User: A histidine sits among leucines and isoleucines at this site, where a helix meets a strand. The target is the bacterio-opsin activator domain-containing protein from Halococcus sediminicola, and the binder is an 87-residue minibinder.

Target sequence: METVVTARVPATEFALSTTFEMLPDMEAAVDPIIESGDETATPVVRVRGGDRDALDDAFAADPSVECASPLSSQGAEDACSYRVDWSDDVYRVLNTLTAANGRILNIRGQQARWRFQLLYPRRENLLEAHEHWTEQGVTVDIERIHEADGRPSTDAGFTGT

Starting binder: MSLKEYLKKLRKLKKKRPLSPKDYRVFAQAINLYRLLYEEEYGDPDDLEEFEEILEEFFEENPEIKKAYEEYMKEREKEEKKEKKKK

How do they fit together?

Reply: All structures here are computed, and every verdict on binding is a prediction from the modelled interface, with nothing measured. The binder's second helix lies across target Leu126, Leu127, His130, Ile142 and Ile145, while its fourth runs beside charged strand residues. Mutations are always in the binder, and each candidate is compared with the baseline, the best design so far.

User: What does leucine 33 to phenylalanine do? That second-helix leucine rests on target Leu126, His130 and Ile142.

Reply: The candidate scores above the start and becomes the baseline. Phe33 keeps those partners and adds target Leu127 and Ile145. The larger ring probably fills the hydrophobic patch better, outweighing the loss of binder Lys9's salt bridge to target Glu131.

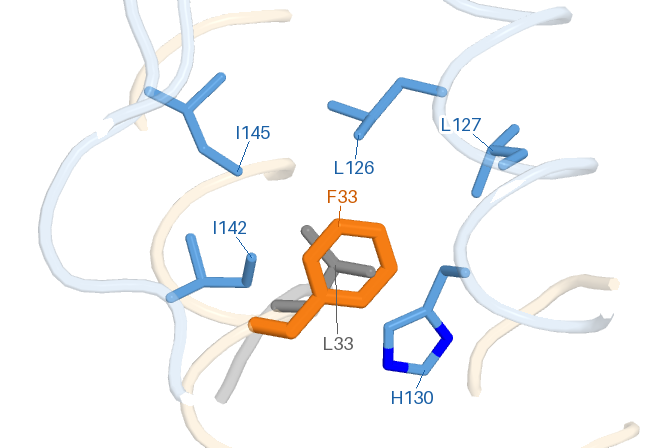
Leucine 33 to phenylalanine by target Leu126, Leu127, His130, Ile142 and Ile145, with the old side chain gray, the new orange and target residues blue. Only one of the repeated predictions is pictured each time, with dashes for its possible hydrogen bonds; some don't hold up in repeat predictions, and the text doesn't count them.

User: What about glutamine 29 to glutamate, tyrosine 34 to tryptophan, glutamate 40 to leucine and glutamate 41 to phenylalanine? On the target, Gln29 touches Asp141, Tyr34 grazes Leu127 and His130, Glu40 contacts His146 and Glu147, and Glu41 pairs with Arg123.

Reply: This underperforms badly in silico. Trp34, Leu40 and Phe41 all find packing partners, but the salt bridge to target Arg123 and hydrogen bond to Glu147's backbone vanish. Glu29 also puts negative charge beside target Asp141. Any of these could contribute.

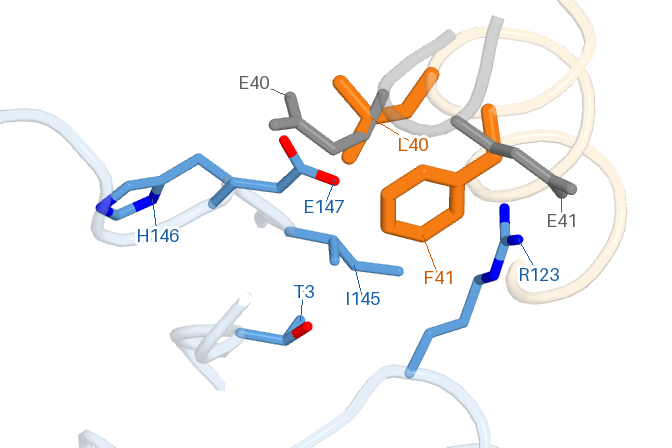
Glutamate 40 to leucine and glutamate 41 to phenylalanine, near target Arg123, Ile145, His146 and Glu147.

User: And lysine 86 to isoleucine, in the tail that brushes target Gln110 and Gln111?

Reply: It scores level with the baseline, which stays. Ile86 makes no lasting contact, so this position seems peripheral.

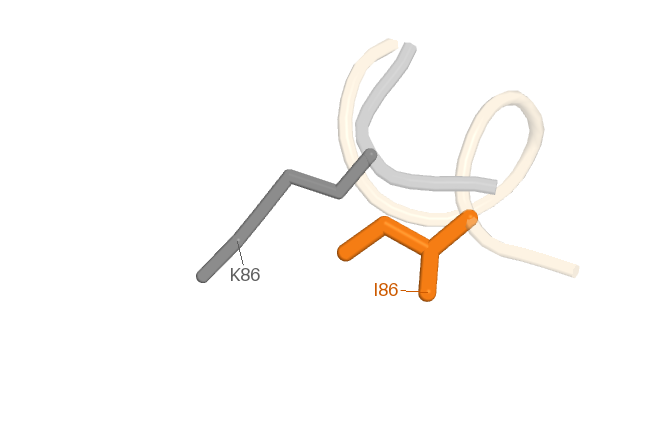
Lysine 86 to isoleucine, with the old binder laid onto the new pose and no target residue close enough to draw.

User: Glu79, on the fourth helix, forms salt bridges with target Arg8 and Arg113. How does glutamate 79 to asparagine fare?

Reply: It is less likely to bind, by the model. Shorter and uncharged, Asn79 loses touch with the target. Binder Glu83 picks up target Arg8, apparently without making up the loss.

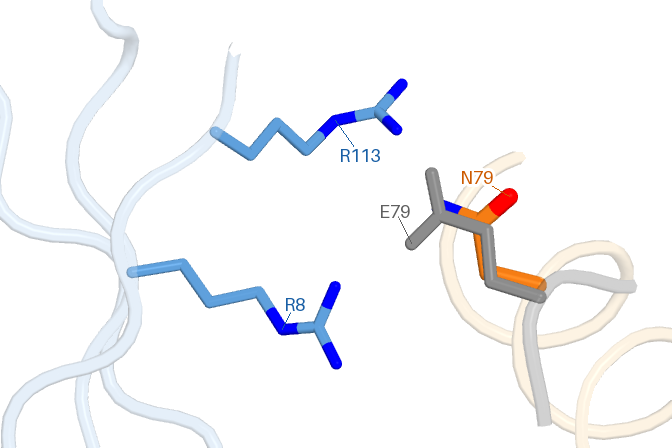
Glutamate 79 to asparagine, with target Arg8 and Arg113.

User: Take leucine 37 to phenylalanine with leucine 48 to methionine. Leu37 lies against target Arg123 and Leu127, while Leu48, on the third helix, has no steady target contact.

Reply: The pair outperforms the baseline in silico and replaces it. Phe37 adds target Leu126 and a backbone hydrogen bond to Arg123, and binder Tyr34 settles against target His130. Met48 stays off the interface, making the ring the likelier cause, though neither mutation is tested alone.

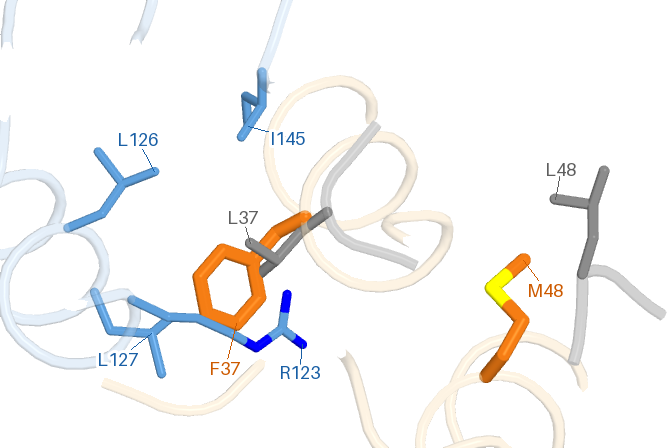
Leucine 37 to phenylalanine and leucine 48 to methionine, with target Arg123, Leu126, Leu127 and Ile145.

User: Those rings now cover the hydrophobic patch. What of phenylalanine 33 to leucine plus phenylalanine 37 to tyrosine?

Reply: The result scores far below the baseline, with no reliable placement on the target. Leu33 has already proved the weaker choice in the model, and Tyr37 might bring a hydroxyl into a nonpolar spot, but there are no dependable contacts to check.

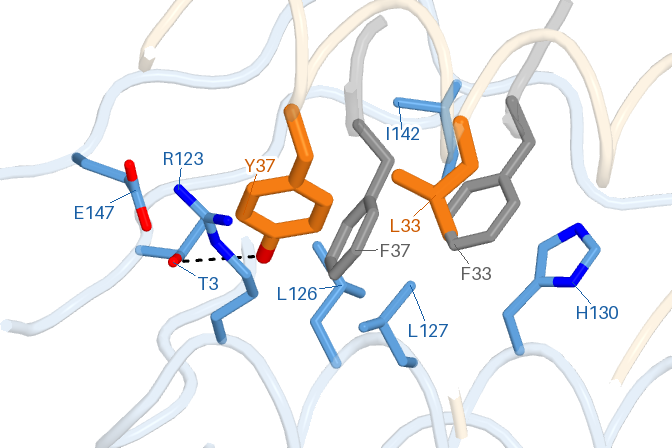
Phenylalanine 37 to tyrosine and phenylalanine 33 to leucine, near target Arg123, Leu126, Leu127, His130 and Ile142.

User: How about glutamate 53 to arginine, at a third-helix position clear of the target?

Reply: The charge reversal is expected to make little difference, and is not kept. Arg53 is also clear of the target. Binder Glu79 loses its bridge to target Arg113, so that particular pairing may be dispensable.

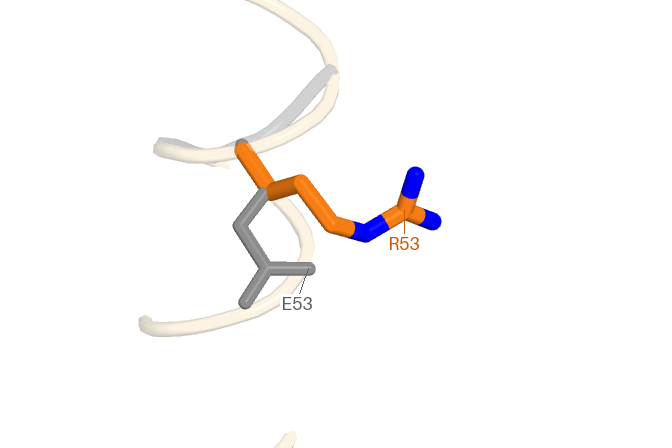
Glutamate 53 to arginine, with no target residue near enough to draw.

User: Consider lysine 22 to tyrosine, glutamine 29 to arginine, asparagine 32 to glutamine and phenylalanine 33 to aspartate. Lys22 pairs with target Glu13, Gln29 touches Asp141, Asn32 hydrogen-bonds to Ile142's backbone, and Phe33 fills the patch.

Reply: Together they are expected to hurt severely, and the model cannot settle on a pose. Burying aspartate among leucines and isoleucines would be costly because a charge must shed its water, though the other mutations may share the blame.

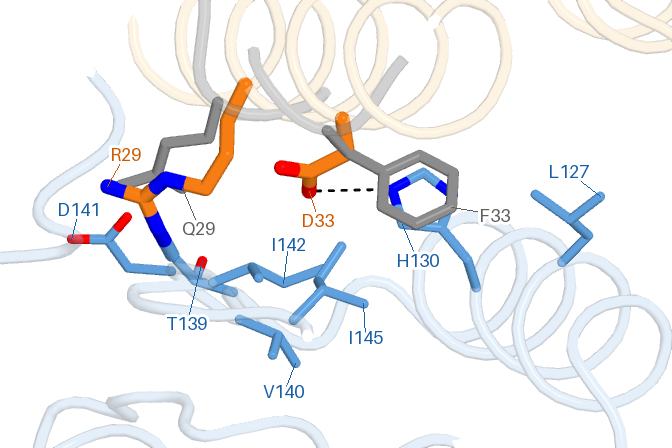
Phenylalanine 33 to aspartate and glutamine 29 to arginine, near target Leu127, His130, Asp141, Ile142 and Ile145.

User: Glu40, in the loop after the second helix, now leans on target Ile145 and His146. What happens with glutamate 40 to aspartate?

Reply: It scores about the same, so the baseline stands. The shorter Asp40 only grazes target Ile145, suggesting that the lost packing matters little.

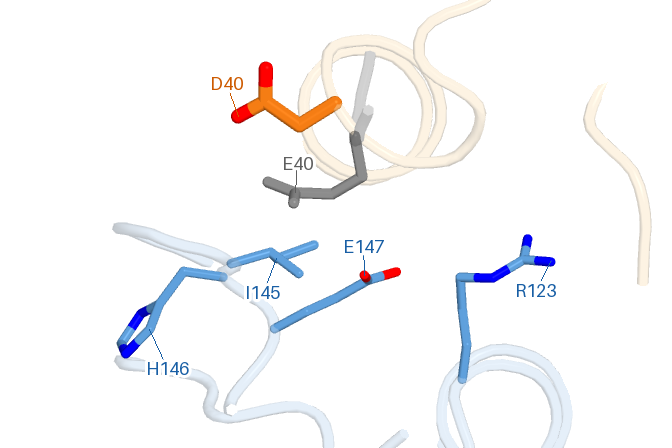
Glutamate 40 to aspartate, with target Arg123, Ile145, His146 and Glu147.

User: And phenylalanine 37 to glutamine with tyrosine 42 to asparagine? Phe37 covers target Arg123, Leu126 and Leu127, and the loop's Tyr42 rests on Glu147.

Reply: By the model, this is much less likely to bind. Gln37 retains target Arg123 and Leu127 but loses Leu126 and the backbone hydrogen bond, while Asn42 loses contact altogether. Small amides probably cannot replace the rings' broad surfaces.

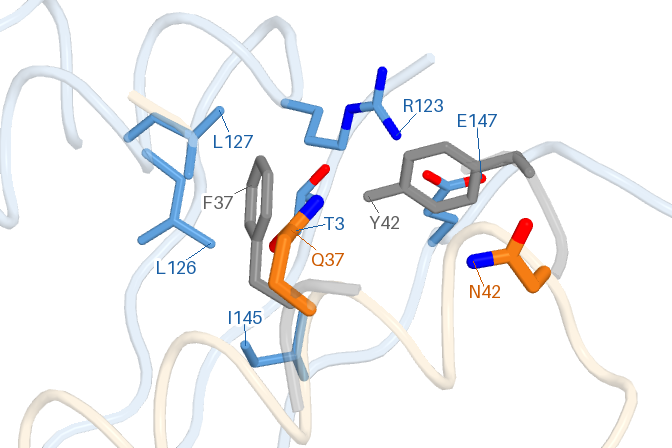
Phenylalanine 37 to glutamine and tyrosine 42 to asparagine, near target Arg123, Leu126, Leu127 and Glu147.

User: What about phenylalanine 37 to tryptophan, at that same spot, with glycine 43 to tryptophan? Gly43 just skims target Arg123.

Reply: This candidate scores well below the baseline. Trp37 keeps the same partners and Trp43 finds none, while binder Gln29 and Tyr34 slip off target Asp141 and His130. Extra bulk may shift the helix, or the loop may need glycine's flexibility.

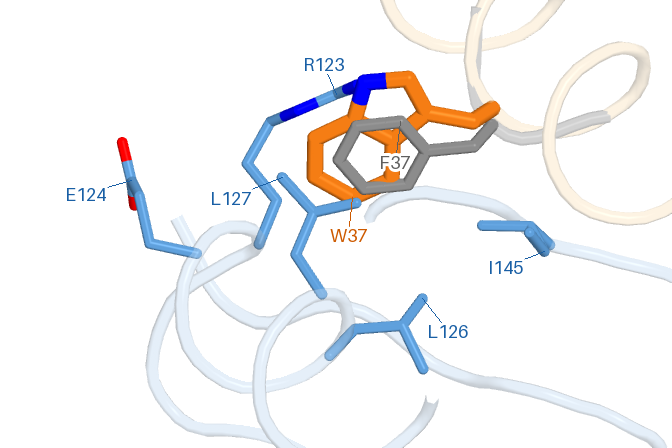
Phenylalanine 37 to tryptophan, with target Arg123, Glu124, Leu126, Leu127 and Ile145.

User: Suppose we pair phenylalanine 33 to methionine with arginine 76 to methionine. Phe33 spans the patch, and Arg76 hydrogen-bonds to target Glu143's backbone.

Reply: That is expected to hurt considerably. Met33 holds most of the patch but misses target Ile145, and Met76 touches Asp141 without the hydrogen bond. Looser packing and a lost polar anchor are both plausible causes.

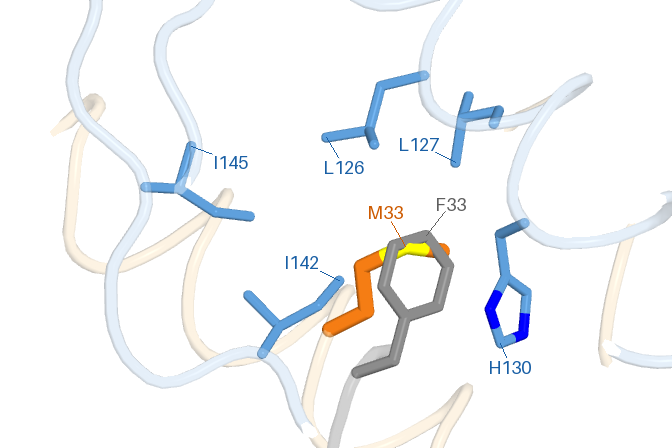
Phenylalanine 33 to methionine, among target Leu126, Leu127, His130, Ile142 and Ile145.

User: How do glutamine 29 to asparagine, alanine 30 to glycine, leucine 36 to valine and phenylalanine 37 to leucine fare? Gln29 meets target Asp141, Ala30 grazes His130, Leu36 covers Ile142 and Ile145, and Phe37 sits by Arg123.

Reply: The set underperforms in silico. Asn29 hydrogen-bonds to target Val140's backbone, Gly30 still grazes His130, and Val36 adds Arg144. Leu37, however, touches only Ile145, leaving the target helix. That retreat may matter, as may binder Lys22 and Arg76 losing their links to target Glu13 and Glu143.

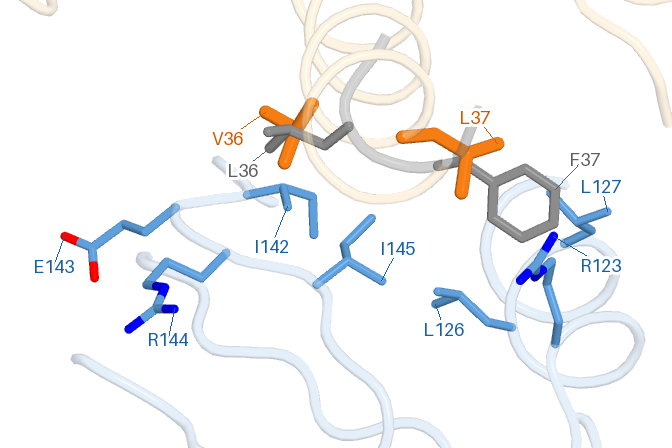
Leucine 36 to valine and phenylalanine 37 to leucine, near target Arg123, Leu126, Leu127, Ile142, Arg144 and Ile145.

User: What about leucine 36 to asparagine with tyrosine 72 to alanine? Leu36 lies on target Ile142 and Ile145, and Tyr72 packs against and hydrogen-bonds to Asp141.

Reply: Binding becomes far less likely, by the model, and no trustworthy pose emerges. Both helices presumably lose grip on the strand, since asparagine suits isoleucines poorly and alanine cannot supply tyrosine's hydroxyl.

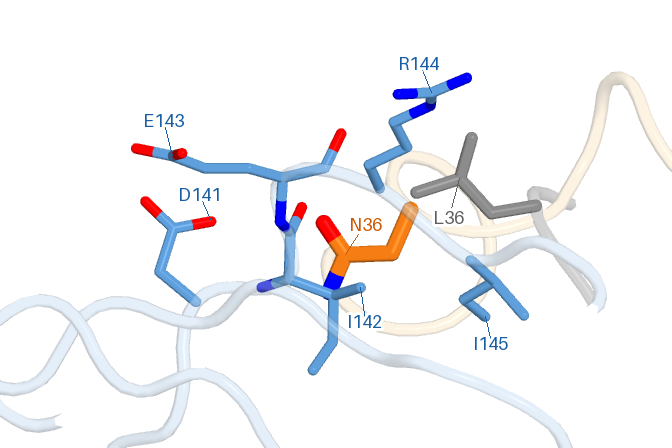
Leucine 36 to asparagine, laid onto the earlier design's pose, beside target Asp141, Ile142, Arg144 and Ile145.

User: Take methionine 1 to leucine, tyrosine 6 to phenylalanine, phenylalanine 37 to arginine and arginine 76 to lysine. Binder Met1 contacts target Glu131, Tyr6 brushes Thr134, Phe37 covers Arg123 and the leucines, and Arg76 holds Glu143's backbone.

Reply: It falls far below the baseline in silico, and its placement is uncertain. Arg37 would bring positive charge to a hydrophobic patch beside target Arg123, a plausible problem that these combined mutations cannot isolate.

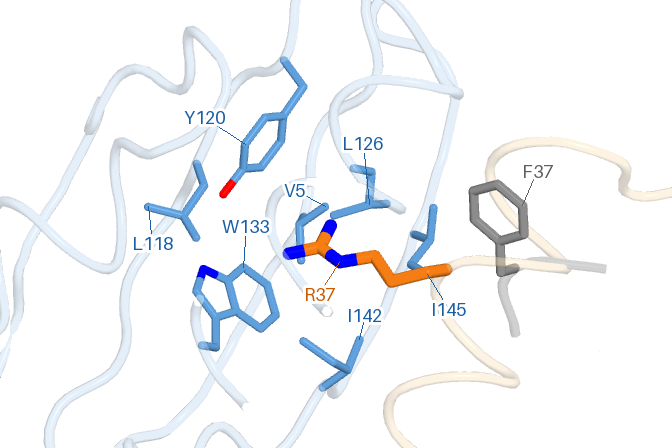
Phenylalanine 37 to arginine, laid onto the earlier design's pose, with target Tyr120, Leu126, Trp133, Ile142 and Ile145.

User: And phenylalanine 37 to isoleucine, at the same position, with glutamate 83 to glutamine? Glu83 pairs with target Arg115, close to the like-charged Glu143.

Reply: These are expected to hurt. Ile37 touches target Arg123, Leu127 and Ile145 but gives up Leu126 and the backbone hydrogen bond. Gln83 trades its salt bridge for a hydrogen bond to Arg115. Either change could weaken the predicted binding.

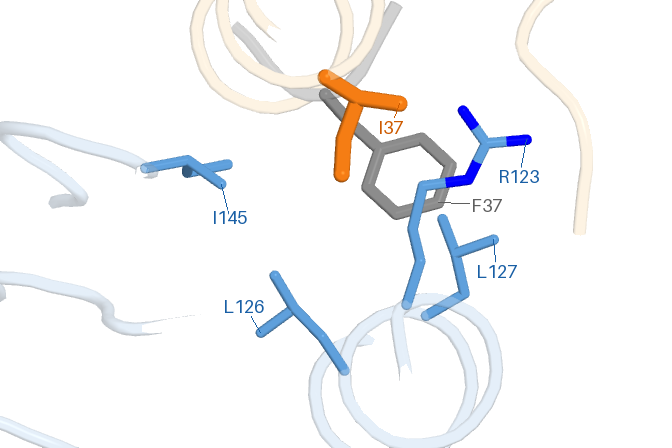
Phenylalanine 37 to isoleucine, with target Arg123, Leu126, Leu127 and Ile145.

User: What of leucine 13 to lysine, arginine 25 to leucine, alanine 30 to glycine and glutamate 40 to aspartate? Leu13 and Arg25 have no steady target contact, Ala30 grazes target His130, and Glu40 leans on Ile145 and His146.

Reply: This candidate scores above the baseline, and all four mutations carry forward. Asp40 now forms a salt bridge with target Arg123, despite nearby Glu147, and binder Met1 moves its backbone hydrogen bond from target Glu131 to Leu127. Lys13 and Leu25 stay off the target, and Gly30 still grazes His130. Since Asp40 alone is neutral, the gain may come from the combination or from changes the contacts do not reveal.

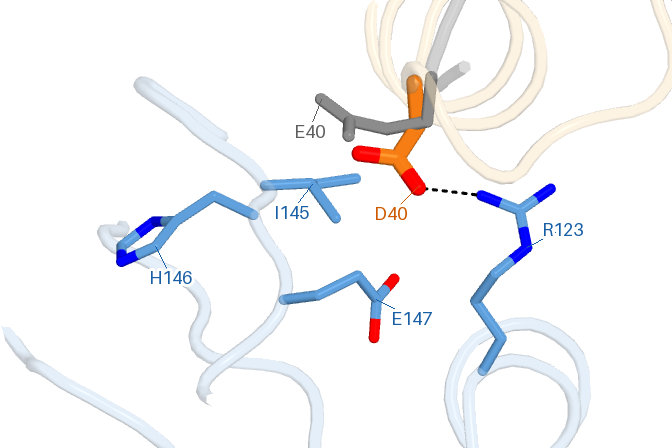
Glutamate 40 to aspartate, with the old binder laid onto the new pose, near target Arg123, Ile145, His146 and Glu147.

User: How about lysine 9 to arginine, phenylalanine 33 to tyrosine, leucine 36 to methionine and glutamate 41 to aspartate? Lys9 skims target Glu131 and Glu135, Phe33 and Leu36 cover the patch, and Glu41 brushes Arg151.

Reply: It underperforms sharply in silico. Arg9 gains a salt bridge to target Glu131, but Tyr33 loses Leu127, Met36 trades Ile145 for Glu143 and Arg144, and Asp41 touches nothing. The new charge pair seems unable to offset poorer central packing.

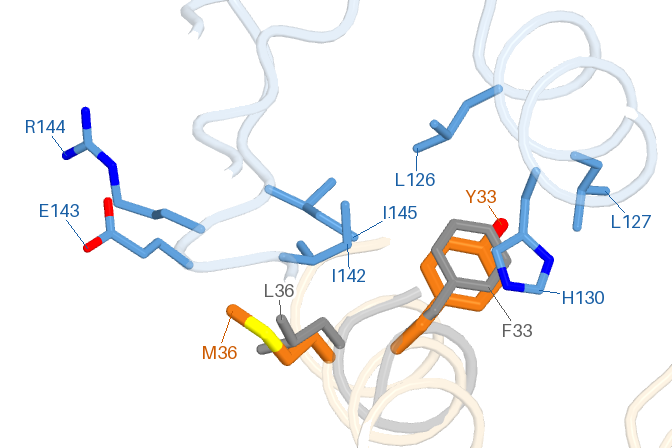
Phenylalanine 33 to tyrosine and leucine 36 to methionine, near target Leu126, Leu127, His130, Ile142, Arg144 and Ile145.

User: Which design comes out best, and what does this target want?

Reply: The best carries Lys13, Leu25, Gly30, Phe33, Phe37, Asp40 and Met48. It scores far above the start, with a confidently predicted interface.

Final binder: MSLKEYLKKLRKKKKKRPLSPKDYLVFAQGINFYRLFYEDEYGDPDDMEEFEEILEEFFEENPEIKKAYEEYMKEREKEEKKEKKKK

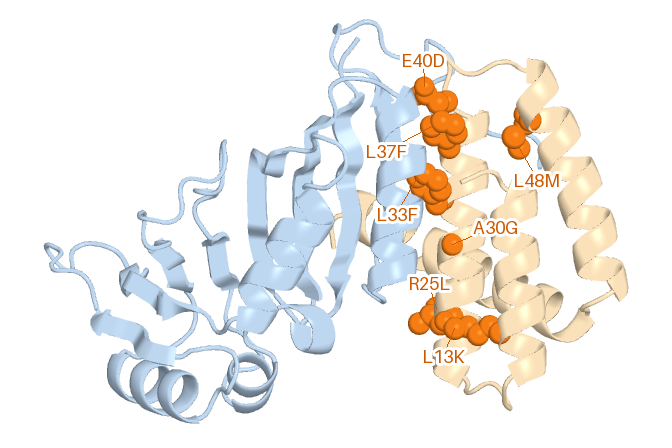
The final complex, with the target pale blue, the binder pale orange and side chains that differ from the start as orange spheres.

The predictions favor a hydrophobic center on the binder's second helix: Phe33 across target Leu126, Leu127, His130, Ile142 and Ile145, Phe37 against Arg123 and the leucines, and Leu36 on the isoleucines. Phe33 has the cleanest evidence, because its mutation is tested alone.

Around that center, they favor complementary polar groups, especially an acid at binder position 79 facing target Arg8 and Arg113. With less direct support, they favor keeping binder Lys22, Asp40 and Glu83 opposite target Glu13, Arg123 and Arg115, Tyr72 on Asp141, and Asn32 and Arg76 bonded to the strand's backbone. Binder positions 53 and 86 appear tolerant.

They argue against charged, polar, smaller or bulkier replacements for the central phenylalanines, although those appear only alongside other mutations, and against giving up central packing for contacts at the rim.